Changing a minibinder against a Phakopsora pachyrhizi protein

The target is an expressed protein from Phakopsora pachyrhizi.

Target sequence: MKYEISFIQQPRCGIAACESIYGPSLKGALPIVPCPVVNVIFKSDDSKRIEVDEEKAQSLVCTVLLHSCDTNGSRLEEANHLSAMFSPSSHCILDDRTNPLDSLCCFPFGSIMVRRVGTYRLEVKLYRLSDLETIMASTISEPFIITEQDQFPLHGVEISTPLSLRLKTEHGVDIWLPANRRK

Starting binder sequence: SKTEEELLREVGKIVKENLKEVLGVDFEVEDIMDVLNKYDMIEMVYNENGEPKKYLSVKELAIIYVYLKEYLS

A model of the two together, with the target as the first chain:
Amino acid sequence: MKYEISFIQQPRCGIAACESIYGPSLKGALPIVPCPVVNVIFKSDDSKRIEVDEEKAQSLVCTVLLHSCDTNGSRLEEANHLSAMFSPSSHCILDDRTNPLDSLCCFPFGSIMVRRVGTYRLEVKLYRLSDLETIMASTISEPFIITEQDQFPLHGVEISTPLSLRLKTEHGVDIWLPANRRK
Amino acid sequence: SKTEEELLREVGKIVKENLKEVLGVDFEVEDIMDVLNKYDMIEMVYNENGEPKKYLSVKELAIIYVYLKEYLS
Repeated sequence: MKYEISFIQQPRCGIAACESIYGPSLKGALPIVPCPVVNVIFKSDDSKRIEVDEEKAQSLVCTVLLHSCDTNGSRLEEANHLSAMFSPSSHCILDDRTNPLDSLCCFPFGSIMVRRVGTYRLEVKLYRLSDLETIMASTISEPFIITEQDQFPLHGVEISTPLSLRLKTEHGVDIWLPANRRK
Repeated sequence: SKTEEELLREVGKIVKENLKEVLGVDFEVEDIMDVLNKYDMIEMVYNENGEPKKYLSVKELAIIYVYLKEYLS
């Protein structure tokens, strides 16, 4: 059994927890948005894509590491600026509508906070519970920006993506989404 | 009442015992405390009452273990 992982929803931005004008309170900070989502593709030993196996999916875990980088995404150093709410969701969401190969097995990282302003990438590594010594697959996100509150690109980033809404409303995944405009 | 450090140390001792019993690995309590702090694993290691979990699941221990290995490498 082989696995491949990739971001099917890239992190784009967030508001630094330590840069909140309200102090250390998380109310003024935003997690990484949209929720980063890593998809898992199951492959046979001859590298053919196969159907998602829920029992095997439940035996997968992953880590996420934050790396600082320049504005072009070069130079990766591990950063220890994560604050709160790492969601260790090893979550496989099966879509049994029409095509079993269209089922989604993913890890949604719904509440990652970053303490400091900067440019970062997320590195995700996949392991099997039966063999924690072997990295089965790894992937790295595109660069994203953590800003001060007044520099957050409010209108330039889609936060309530179709995937985020589906995961939250249909599958109960804990994902931060902005309030409805209806008040 | 316990300080945050005293509580973290209590959790570190519990995690050490669980890692040894379930995964057969042994790490220093101080390294475990460092990893729990660095990666902010508080929700994973406390129950809904705010008390340290007495037992962690295999998956929770596996997550802590792989982060420990990365931290110490």

All structures and effects on binding here are computed rather than measured, so they may be mistaken.

Round 1. What does D40G/E70R do to the starting binder?

Prediction: The modelled interface improves. Binder E70 pairs with target K125 and hydrogen-bonds to target Y127, whereas R70 forms a salt bridge with target E78, despite lying near the positive K125. Both rest against target L65. Binder G40 gives up the packing of D40 on target A84, and the binder shifts position. Either change could be responsible, and both carry forward.

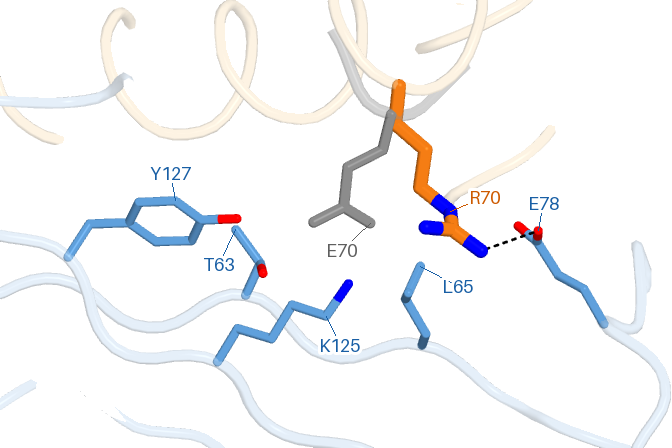
E70R near target L65, E78, K125 and Y127, with the old side chain gray, the new one orange and target residues blue. Dashes in these pictures mark polar contacts in a single prediction; only those that persist from model to model count as bonds in the text.

Round 2. How does M41L/I42L/K59Y/I63T compare with the best design so far?

Prediction: It is about level by the score and is not kept. Binder Y59 retains the hydrogen bond to the target's Q58 backbone and adds contact with its S90 and H91. Binder positions 41 and 63 lose their packing against target F86 and P88, so gains and losses may cancel.

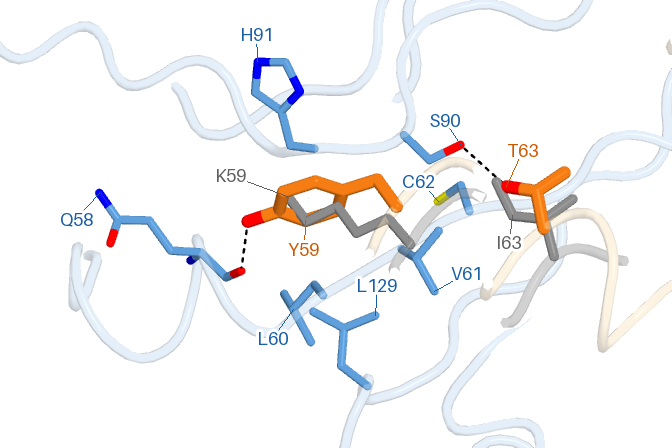
K59Y/I63T beside target Q58, V61, S90, H91 and L129.

Round 3. What follows from Y67R/K69R?

Prediction: The pair is expected to hurt and is dropped. Binder R67 still bonds to the target's V64 backbone but lacks the tyrosine's contact with target T63. Binder R69 preserves the salt bridge to target E133, so replacing a ring with a charged chain at 67 seems the likelier cost.

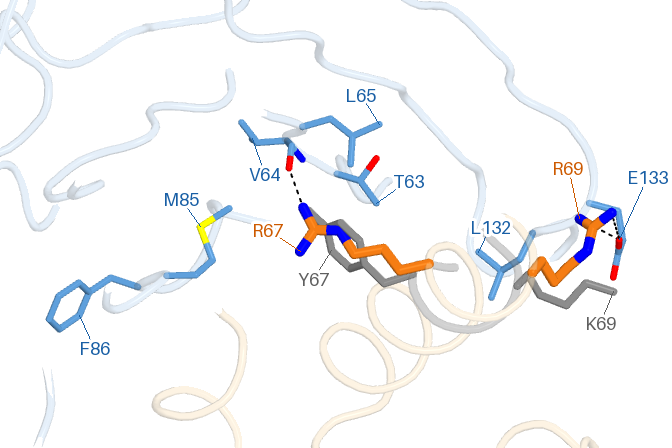
Y67R/K69R with target T63, V64, L65 and E133.

Round 4. Does L7A/K38R make a difference?

Prediction: Little effect is expected, and neither change is adopted. Binder position 7 has no lasting target contact, and arginine at 38 lies against target N80 just as lysine does.

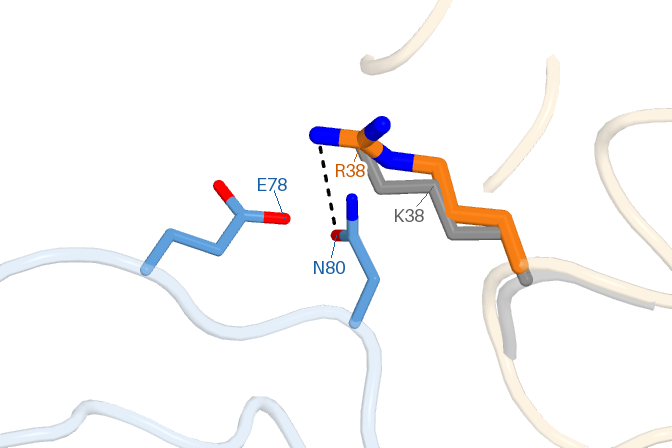
K38R next to target E78 and N80.

Round 5. How does L7A/Y39I/A62L/Y65D fare?

Prediction: It is far inferior by the score, and the binder cannot be placed reliably. It removes binder Y39, which touches target L65 and hydrogen-bonds to E78, and binder Y65, which does likewise with target L132 and E133. Losing these rings may matter, as may crowding at binder position 62.

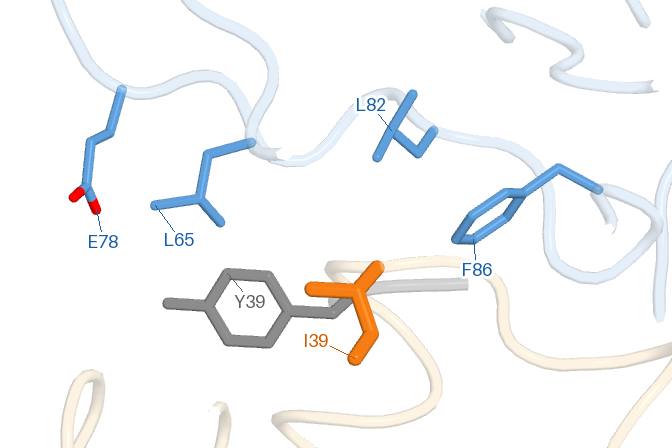
Y39I among target L65, E78, L82 and F86.

Round 6. What happens with E4L/G40E/K59L/Y67F?

Prediction: The modelled interface deteriorates sharply. Binder L59 and F67 lack the polar tips that bond to the target backbone at Q58 and V64, and binder Y39 loses its bond to target E78. These losses plausibly outweigh a new salt bridge from binder E40 to target R115.

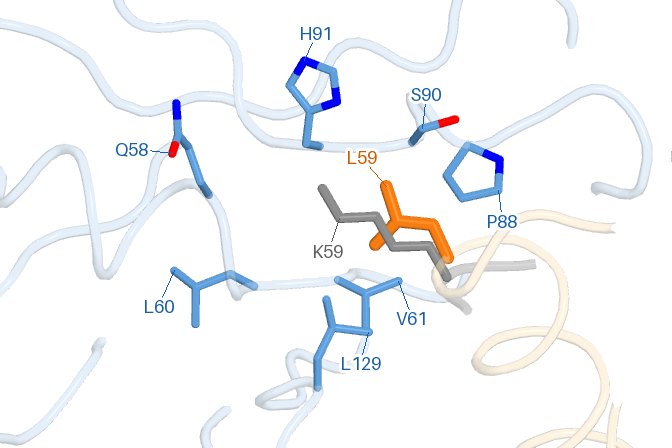
K59L near target Q58, V61 and L129.

Round 7. Where does K38S/E43Y/K59N/I63D leave the design?

Prediction: This set is expected to hurt greatly. Binder position 43 trades target M85 for G23, P24 and L26. The shorter binder N59 loses the bond to target Q58, and binder Y39 parts from target L65 and E78. Binder D63 bonds to target S87 but puts a charge where isoleucine offered nonpolar packing. No single cause can be separated out.

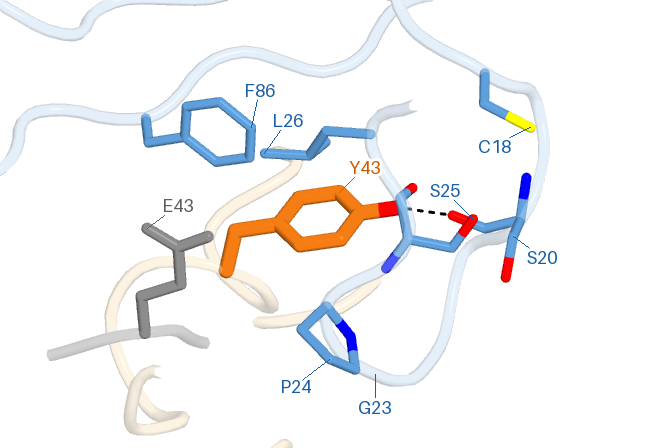
E43Y with target G23, P24, L26 and F86.

Round 8. What is the effect of E4Q/L7I?

Prediction: The design holds level, and the pair is set aside. Binder position 4 loses its contact with target Y22, suggesting that this contact is dispensable, and position 7 still has no steady partner.

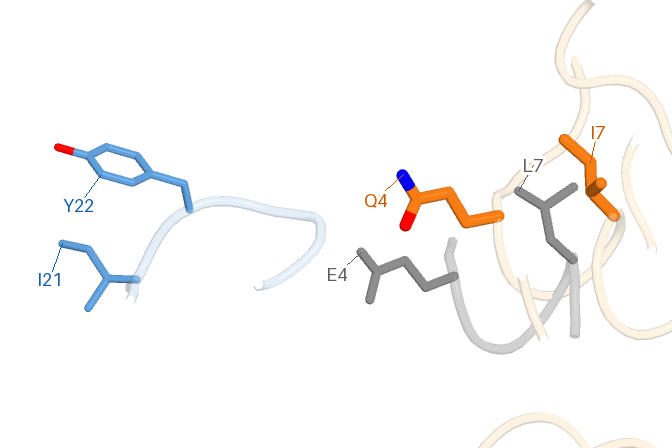
E4Q/L7I with target I21 and Y22.

Round 9. How does the interface respond to Y39T/K59V/V66N/R70W?

Prediction: It deteriorates severely in the model, which finds no dependable arrangement. All four original residues contact the target. Binder V66 sits among target T63, Y127 and L132, a largely nonpolar patch that probably suits asparagine poorly, and tryptophan cannot reproduce the salt bridge from binder R70 to target E78.

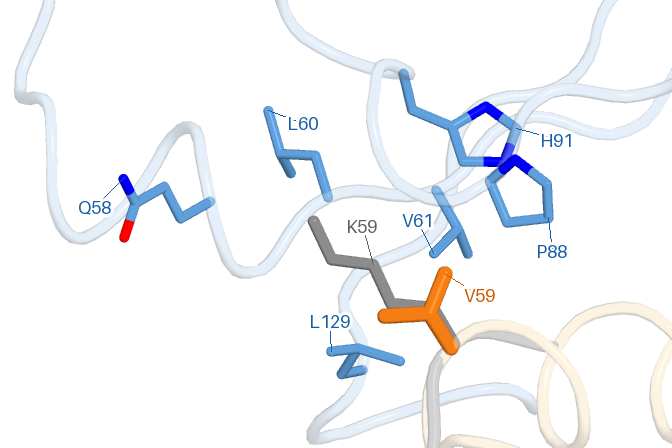
K59V laid onto the earlier design's pose, near target Q58, V61 and L129.

Round 10. Is V58K/A62L expected to help or hurt?

Prediction: It is expected to hurt a great deal. Binder L62 reaches target L129 as well as L132, while K58 finds no stable partner. Elsewhere, binder K59 loses its bond to target Q58, and binder E43 leaves target M85. The bulkier leucine may wedge the surfaces apart where alanine lets them sit close.

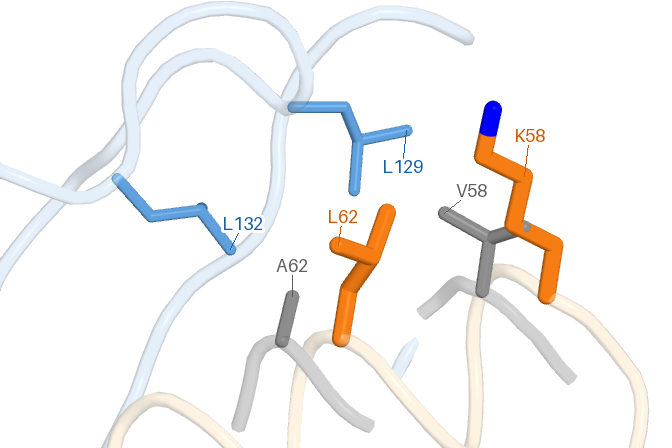
V58K/A62L beside target L129 and L132.

Round 11. What comes of E4K/M41Q?

Prediction: The score hardly moves, so the best design so far stands. Binder position 4 touches target Y22 with either charge, and position 41 exchanges target F86 for P88. Both positions appear tolerant.

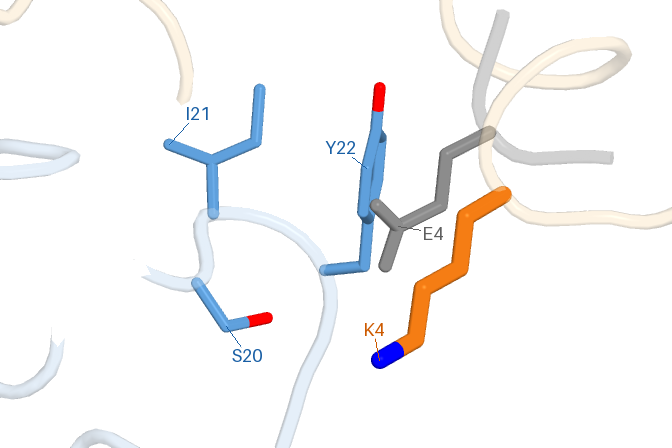
E4K near target S20, I21 and Y22.

Round 12. How does E4D/K59A/A62Y/Y65V compare?

Prediction: By the score it is far inferior, with no trustworthy placement. It shortens the binder side chains that bond to target Q58 and E133, and puts a large ring where binder A62 meets target L132. Lost bonds and crowding are both plausible causes.

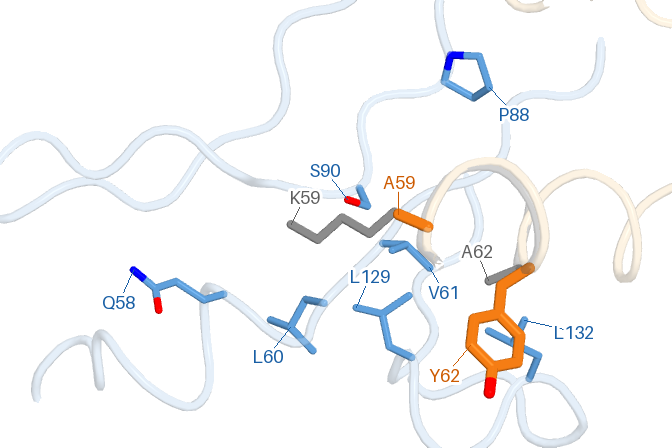
K59A/A62Y with target Q58, V61, L129 and L132.

Round 13. What does G40M/Y67L do?

Prediction: The modelled interface is about as good as before, and the pair is not retained. Binder L67 only grazes target L65 and loses the bond to target V64, while binder M40 gains packing against target L82 and R115. The methionine may compensate for the missing tyrosine.

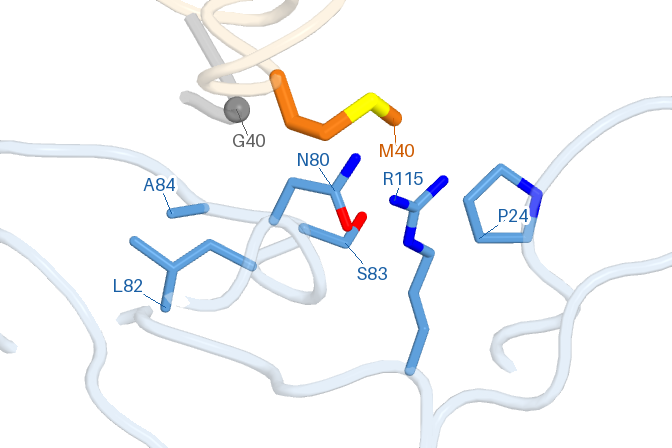
G40M among target L82, S83, A84 and R115.

Round 14. What is expected of N37V/K38Y?

Prediction: The pair is expected to hurt badly, leaving the binder's position uncertain. Beforehand, binder N37 only brushes target I21, L82 and R115, and binder K38 rests on target N80. These modest contacts do not explain so large a loss.

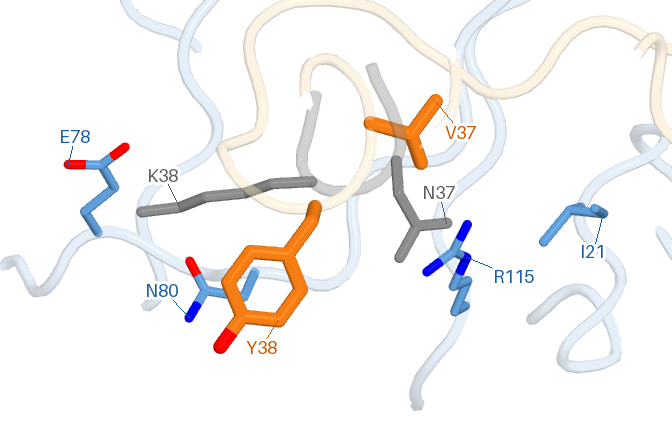
N37V/K38Y laid onto the earlier design's pose, near target I21, N80 and R115.

Round 15. How does M41L/E43M/V58K/V66I fare?

Prediction: It is superior by the score, and all four changes carry forward. Binder I66 keeps the contacts with target T63, Y127 and L132, and its extra carbon may fill that patch better. Binder M43 gives target M85 a nonpolar neighbor in place of a charged one. Binder L41 and K58 make little contact, and Y39 loses its bond to target E78. No change is isolated, but the presence of V58K here points to A62L as the problem in round 10.

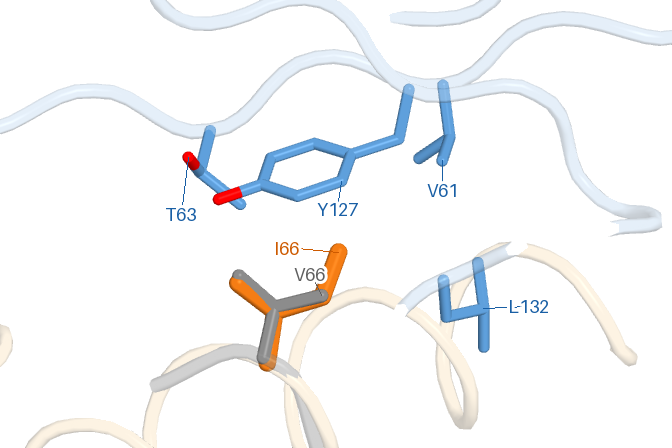
V66I among target V61, T63, Y127 and L132.

Round 16. What does E4D/K38N/L41M/R70K do to the best design so far?

Prediction: The modelled interface deteriorates, and the set is discarded. Binder K70 keeps the contact with target L65 and the salt bridge to E78, while binder N38 gains a backbone hydrogen bond with target H81 and binder D4 settles against target Y22. The contacts leave the decline unexplained.

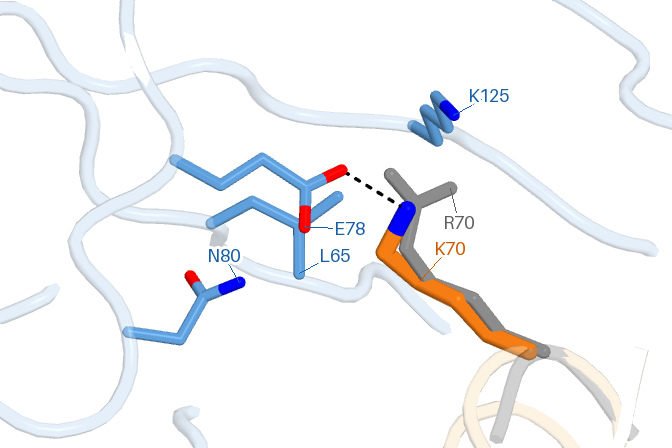
R70K near target L65, E78, N80 and K125.

Round 17. What happens with D26T/K38Y?

Prediction: It is expected neither to help nor to hurt, and is not kept. Binder position 26 makes no lasting contact, and Y38 lies against target N80 and H81 without evident benefit. This casts suspicion on N37V in round 14, although the surrounding design differs.

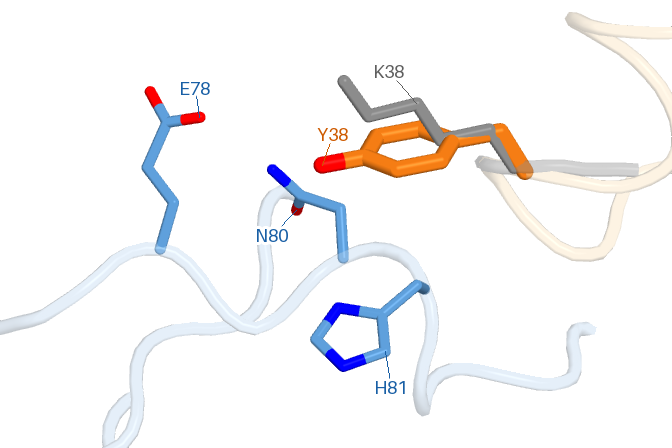
K38Y beside target E78, N80 and H81.

The best design overall comes from round 15 and carries D40G/M41L/E43M/V58K/V66I/E70R. It is far superior to the start by the score, and its interface is predicted with confidence.

Final binder sequence: SKTEEELLREVGKIVKENLKEVLGVDFEVEDIMDVLNKYGLIMMVYNENGEPKKYLSKKELAIIYIYLKRYLS

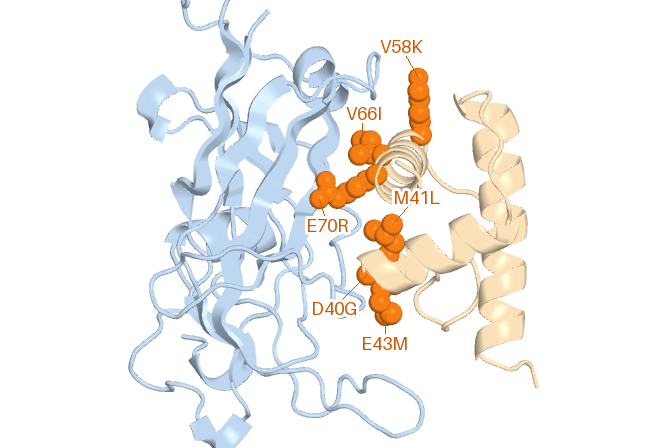
The whole final complex, with the target pale blue, the binder pale orange and side chains that differ from the start as orange spheres.

The predictions favor an interface carried mainly by the binder's fourth helix. They favor a small alanine at 62 against target L132, a branched nonpolar residue at 66 among target T63, Y127 and L132, and arginine at 70 to reach target E78. Tyrosines at binder 65 and 67 combine packing with hydrogen bonds to target E133 and the V64 backbone, though leucine at 67 is tolerated alongside M40. Binder position 59 appears to suit a long side chain with a polar tip, lysine or tyrosine, near target Q58 and L129. Outside that helix, the favored design sets binder Y39 against target L65 and binder M43 against target M85.

The predictions argue against enlarging binder position 62, shortening 59, replacing Y39 or Y65, or putting a polar residue at 66 or a charge at 63 or 67. Each of these is an inference from changes made in combination.